Engineer: What surface of the target does this binder cover?

Analyst: The target is a PqqD family protein from Oscillospiraceae. The binder, an antibody Fv, lies across its strands, an adjoining loop and nearby helices, a mix of hydrophobic side chains, acidic residues and exposed backbone. Nothing here is measured: the structures and binding effects are all computational predictions.

Engineer: The target sequence is: MKIKDGFLVKKIVDDYLVVPTGDNIVDFAVAVSLNESGAFLWEQLKSDRTKEDLVRALMAEYEAVDNATAEKDVVEFISLLKSHGFLSE

The starting design is: VH: EVKLEESGGGLVQAGGSMKLSCVASGFTFSLHFMNWVRQSPEKGLEWVAEIRNREKNYATHYAESVKGRFSISRDDSRSTVYLQMNNLRAEDTGIYYCTRRYWDGDELKYYWGQGTSVTVSS VL: DIVLTQSPASLAVSPGQRATISCRPSESVSPGITIGLNWFQQKPGQPPKLLIYAYILRASGVPARFTGSGSGTDFSLNIHPMEEDDIAMYFCQQGSRGTYTFGGGTKLEIK

Analyst: H: and L: mark the binder's heavy and light chains, and target residues have no prefix. Numbering runs sequentially along each chain. Each mutant is built on, and compared with, the working design, the best one so far.

Engineer: In what direction, if any, would L:Y55D move binding?

Analyst: Downward, by prediction. The tyrosine in CDR-L2 hydrogen-bonds to D15, whereas the mutant cannot be placed reliably on the target. Putting one acid beside another plausibly trades that bond for repulsion. The starting design stays.

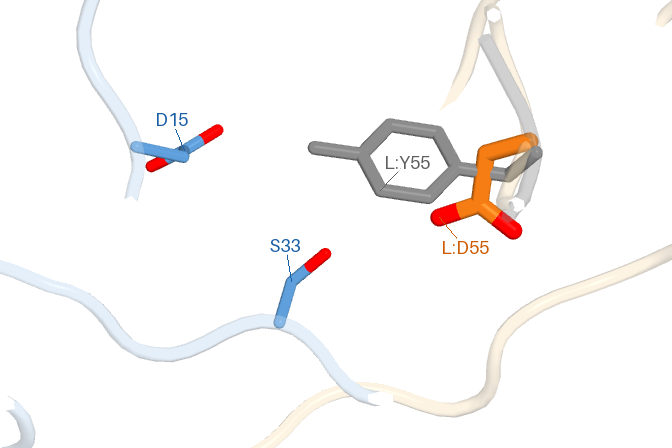
L:Y55D near D15 and S33, with the old side chain gray, the new one orange and target residues blue. Only one of the repeated predictions is pictured each time, with dashes for its possible hydrogen bonds; the text counts only contacts that most of the models share.

Engineer: Does L:G36Q make the binder less effective?

Analyst: No, it is predicted to be far more effective. Glycine in CDR-L1 pairs backbone to backbone with A31. Glutamine hydrogen-bonds to the backbone of V30 and A31 and rests against V30 and V32. The binder also shifts: H:E55 leaves the like-charged D23, L:T34 gains contact with D15 and N35, and H:W103 loses I25. The benefit may come from the side chain, the shift or both. This becomes the working design.

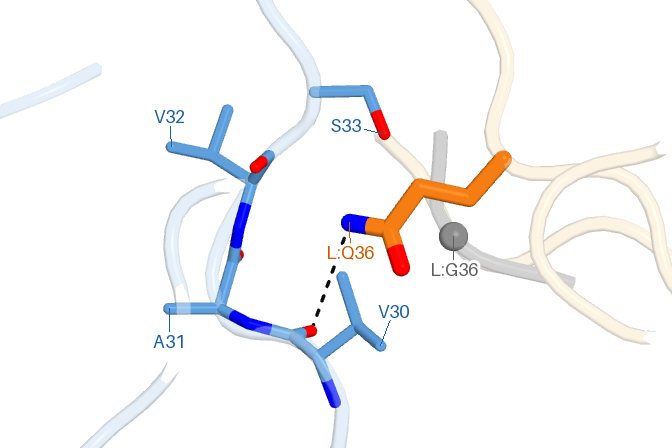
L:G36Q beside V30, A31, V32 and S33.

Engineer: Would L:T34Y hurt how the binder sticks?

Analyst: Yes, it's predicted to hurt badly. This CDR-L1 threonine sits among D15, S33 and N35, bonding to the S33 backbone through both its own backbone and its hydroxyl. With tyrosine, no dependable binding mode emerges, probably because the ring is too bulky. Threonine stays.

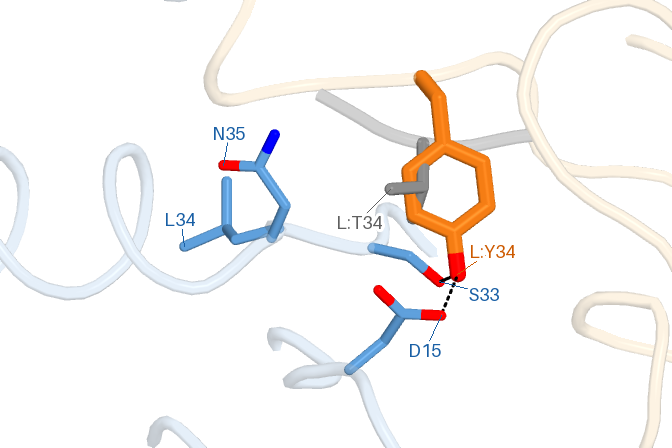
L:T34Y among D15, S33, L34 and N35.

Engineer: Which way would L:Y55L with L:R97G move binding?

Analyst: Sharply downward in the prediction, so neither is kept. L:Y55 lies against D15, while L:R97 in CDR-L3 only grazes H84, and the mutant's placement is uncertain. I suspect the missing tyrosine, since leucine offers an acid no polar partner, but the effects aren't separated.

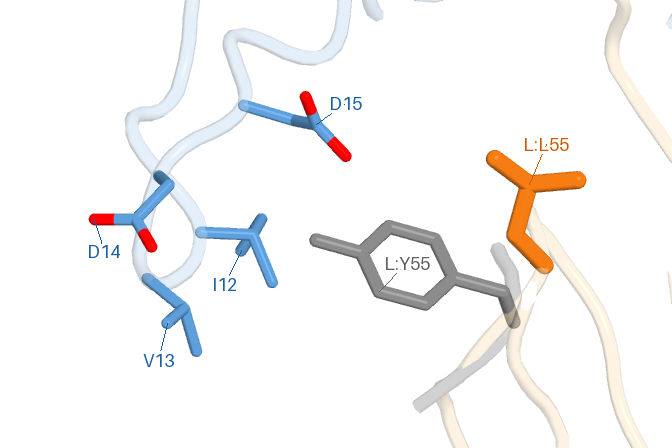
L:Y55L near I12, V13, D14 and D15.

Engineer: Do H:L31G, H:N53S and L:P31N leave the binder less effective?

Analyst: Yes, less effective as modelled, and they are dropped. In CDR-H1, glycine gives up most of leucine's contact with V26. In CDR-H2, serine keeps the hydrogen bond to D27. In CDR-L1, asparagine bonds to E76 but loses proline's contact with D73. Lost packing and looser loops may outweigh the new bond.

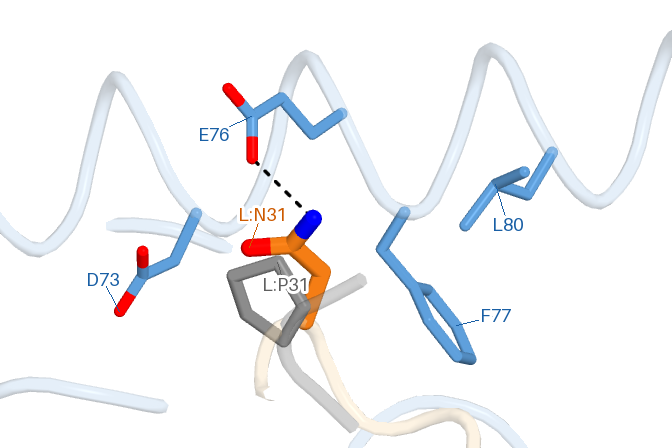
L:P31N near D73, E76, F77 and L80.

Engineer: Would H:W103F with L:R97H hurt?

Analyst: Yes, they're expected to, and the working design stands. The CDR-H3 tryptophan spans V19, P20, A29 and V30, while phenylalanine reaches just P20 and A31. Histidine loses arginine's faint touch on H84. Although H:D106 gains a salt bridge to K10, the smaller ring probably covers this hydrophobic patch less well.

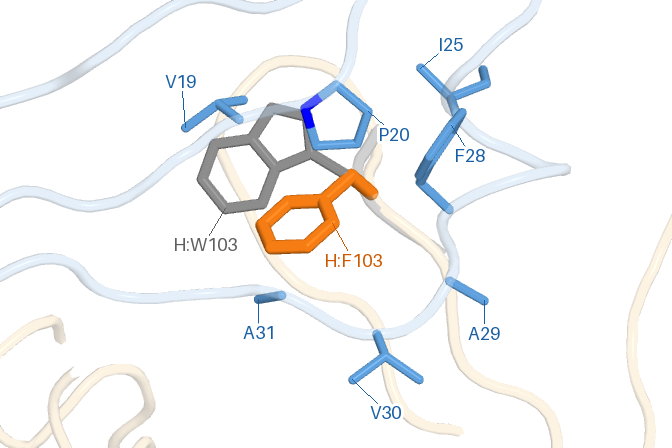
H:W103F near V19, P20, A29, V30 and A31.

Engineer: Where would H:H32W, H:R101Y and H:L108W take binding?

Analyst: Downward, the prediction says, so none carries forward. H:W32 rests on I25 and V26, where histidine only brushed V26. In CDR-H3, H:Y101 turns a marginal contact with A29 into packing and a bond to its backbone, and H:W108 extends from A29 to A31. These added contacts don't explain the decline.

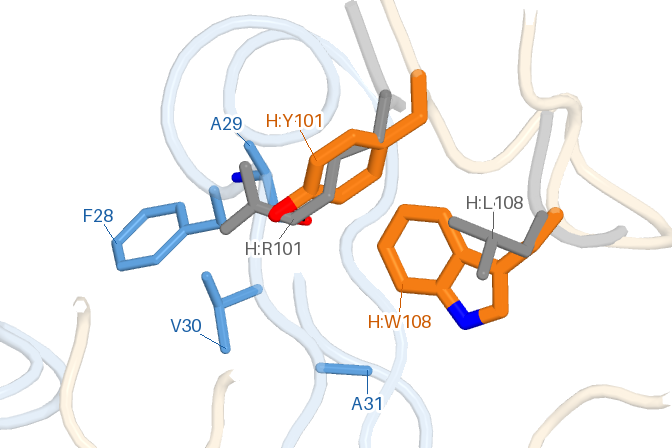
H:L108W and H:R101Y beside F28, A29, V30 and A31.

Engineer: Do H:H32Y, L:G32L and L:T34K render the binder less effective?

Analyst: Yes, by prediction, and all are discarded. Tyrosine makes firmer contact with V26. Leucine keeps glycine's backbone bond to N35 and adds contact with S37, G38, D73 and F77. Lysine forms a salt bridge with D15 but loses threonine's side-chain bond to S33 and its contact with N35. That loss may be the cost, though this mutant doesn't isolate it.

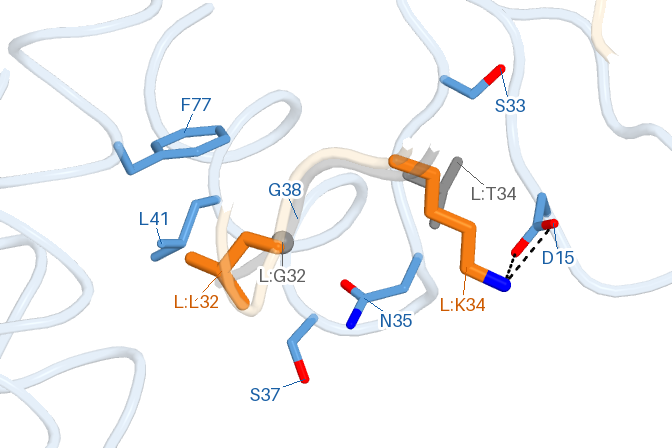
L:G32L and L:T34K near D15, S33, N35, S37, G38 and F77.

Engineer: Would H:L31W, H:N53F and H:Y102T hurt the binder's grip?

Analyst: Yes, they're predicted to, so nothing changes. Tryptophan meets V26 as leucine did, and position H:102 in CDR-H3 stays at the fringe of the interface. Phenylalanine lies against V26 and D27 but loses asparagine's hydrogen bond to D27, plausibly a poor trade beside an acid.

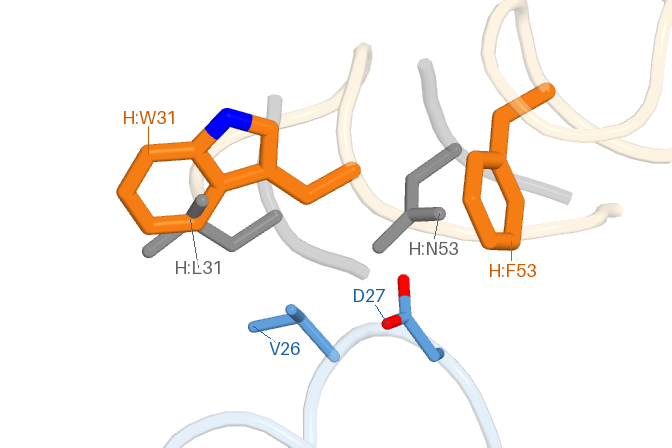
H:N53F and H:L31W beside V26 and D27.

Engineer: In what direction would H:F33I with L:G32M move binding?

Analyst: Upward, as computed, and both join the working design. Isoleucine in CDR-H1 contacts D27, as phenylalanine did. Methionine keeps the backbone bond to N35 and reaches between the helices to S37, G38, L41, L58 and F77, while L:P31 gains a backbone bond to N35. A flexible hydrophobic chain reaching L41 and L58, which the earlier leucine missed, is the likely explanation, but neither substitution appears alone.

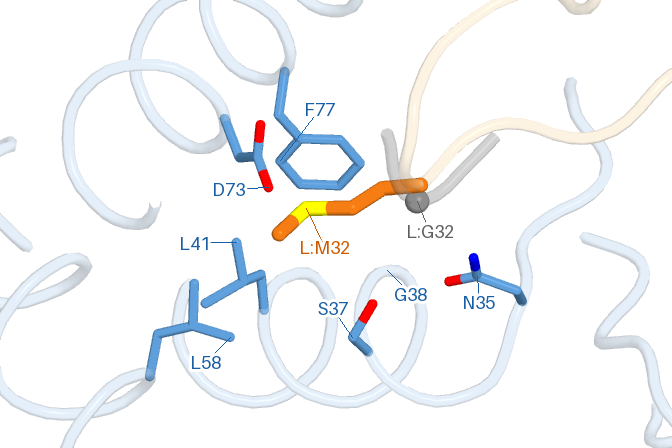
L:G32M among N35, S37, G38, L41, L58 and F77.

Engineer: Do H:Y102F, L:I33N and L:G98S make the binder less effective?

Analyst: Yes, far less in the prediction, and they are set aside. H:102 and L:98 make only glancing contacts before and after. L:I33 in CDR-L1, however, nestles against V32, F77 and L80. Asparagine bonds to the S33 backbone and keeps L80 but loses V32 and F77. A polar group on that greasy patch is the likeliest cause.

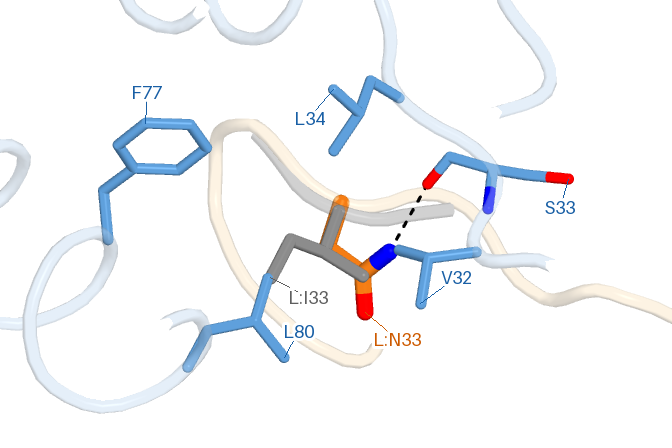
L:I33N near V32, S33, L34, F77 and L80.

Engineer: Would L:S96R hurt?

Analyst: Yes, it's predicted to hurt a great deal. The backbone of this CDR-L3 serine hydrogen-bonds to H84, whereas arginine merely leans on it. L:T34 also loses contact with D15 and N35, and L:P31 with D73, suggesting that the long side chain disturbs how the light chain sits. Serine stays.

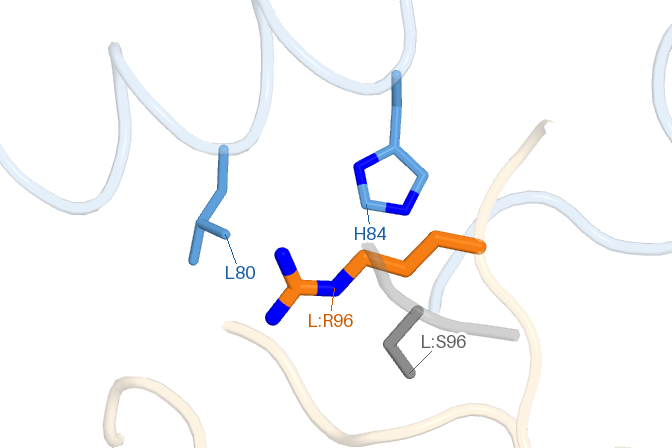
L:S96R near L80 and H84, with the old binder overlaid on the new pose.

Engineer: Which way would L:T34H shift binding?

Analyst: Steeply downward, as modelled, so it isn't adopted. Histidine preserves the backbone pairing with S33, a hydrogen bond to D15 and contact with N35. It loses threonine's side-chain bonds to S33, which suggests that a small hydroxyl fits here in a way a polar ring cannot.

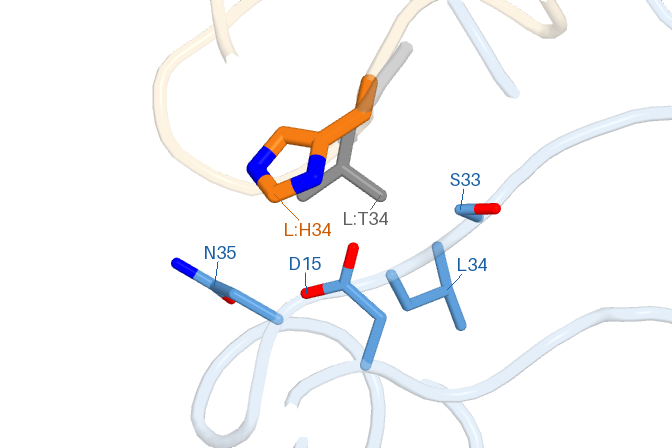
L:T34H among D15, S33, L34 and N35.

Engineer: Does L:T34Q with L:G95S leave the binder less effective?

Analyst: Yes, far less by prediction, and the working design holds. Glutamine keeps the backbone pairing with S33 but loses threonine's side-chain bonds and its contacts with D15 and N35. Position L:95 in CDR-L3 has no consistent target contact either way. Serine could contribute, but the result fits the other larger replacements of L:T34.

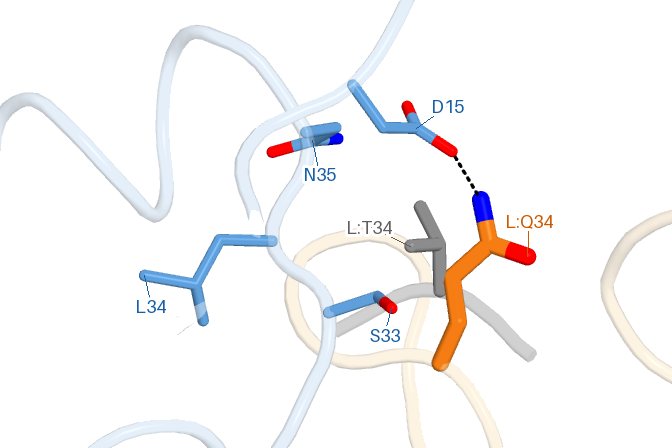
L:T34Q among D15, S33, L34 and N35.

Engineer: Would H:N53R, H:Y102L and L:Q36G hurt?

Analyst: No, they should help, by prediction, and all enter the working design. Where asparagine now only skims V26 and D27, arginine rests on V26 and forms a salt bridge with D27. H:L102 remains peripheral. L:G36 gives up glutamine's hold on V30 and restores the backbone pairing with A31. Elsewhere, H:D106 pairs with K10 and H:W103 bonds to the F28 backbone. The salt bridges plausibly help, but this doesn't show that removing the once-favorable glutamine is itself a gain.

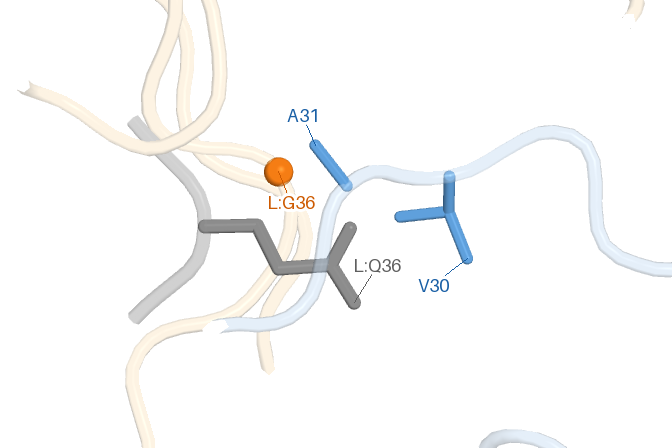
L:Q36G beside V30 and A31, with the old binder overlaid on the new pose.

Engineer: In what direction would H:I33P, L:V29G and L:G95V move binding?

Analyst: Downward, as predicted, so they are left out. Proline contacts V26 instead of D27, and glycine in CDR-L1 nearly loses valine's contact with L80. L:V95 meets A29 and V30 but forfeits glycine's backbone bond to H84, while H:W103 loses V30 and H:L108 loses A29. Any of these losses could contribute.

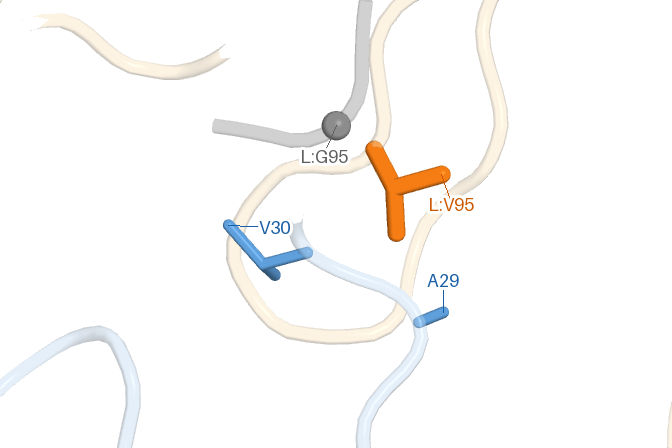
L:G95V near A29 and V30, with the old binder overlaid on the new pose.

Engineer: Which design comes out best overall?

Analyst: The one carrying H:F33I, H:N53R, H:Y102L and L:G32M, with L:36 back to glycine. It is predicted to bind far better than the start, with a confidently modelled interface.

Its sequence is: VH: EVKLEESGGGLVQAGGSMKLSCVASGFTFSLHIMNWVRQSPEKGLEWVAEIRRREKNYATHYAESVKGRFSISRDDSRSTVYLQMNNLRAEDTGIYYCTRRLWDGDELKYYWGQGTSVTVSS VL: DIVLTQSPASLAVSPGQRATISCRPSESVSPMITIGLNWFQQKPGQPPKLLIYAYILRASGVPARFTGSGSGTDFSLNIHPMEEDDIAMYFCQQGSRGTYTFGGGTKLEIK

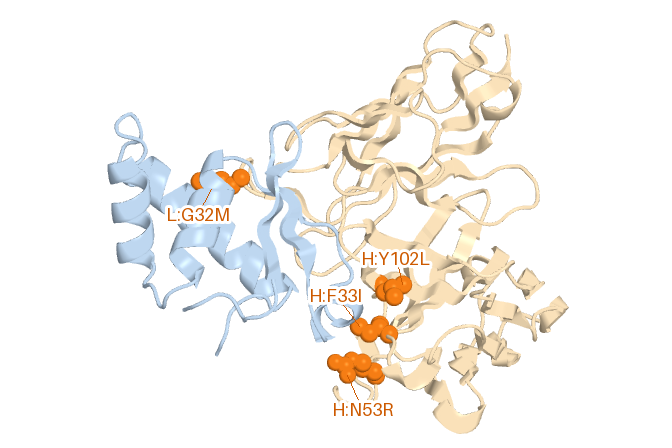
The whole final complex, with the target pale blue, the binder pale orange and side chains that differ from the start as orange spheres.

Engineer: So what does this target want from a binder?

Analyst: The predictions favor a CDR-L1 that pairs its backbone with A31, S33 and N35 and presents hydrophobic side chains to the helices: methionine at L:32 toward L41, L58 and F77, and isoleucine at L:33 against V32, F77 and L80. They favor a small threonine at L:34 and tyrosine at L:55 beside D15. Glutamine at L:36 helps in the starting context, though the best design uses glycine.

On the heavy chain, they favor tryptophan at H:103 over the patch around P20 and V30, and complementary charges, with H:R53 facing D27 and H:D106 facing K10. The support for these, and for L:M32 and L:I33, comes from combined substitutions, so individual credit is uncertain.

They disfavor an acid facing D15, larger residues at L:34, a polar residue at L:33, and arginine at L:96, where the CDR-L3 backbone meets H84. Extra aromatic contact along the stretch from V26 to A31 brings no predicted gain in the combinations tried.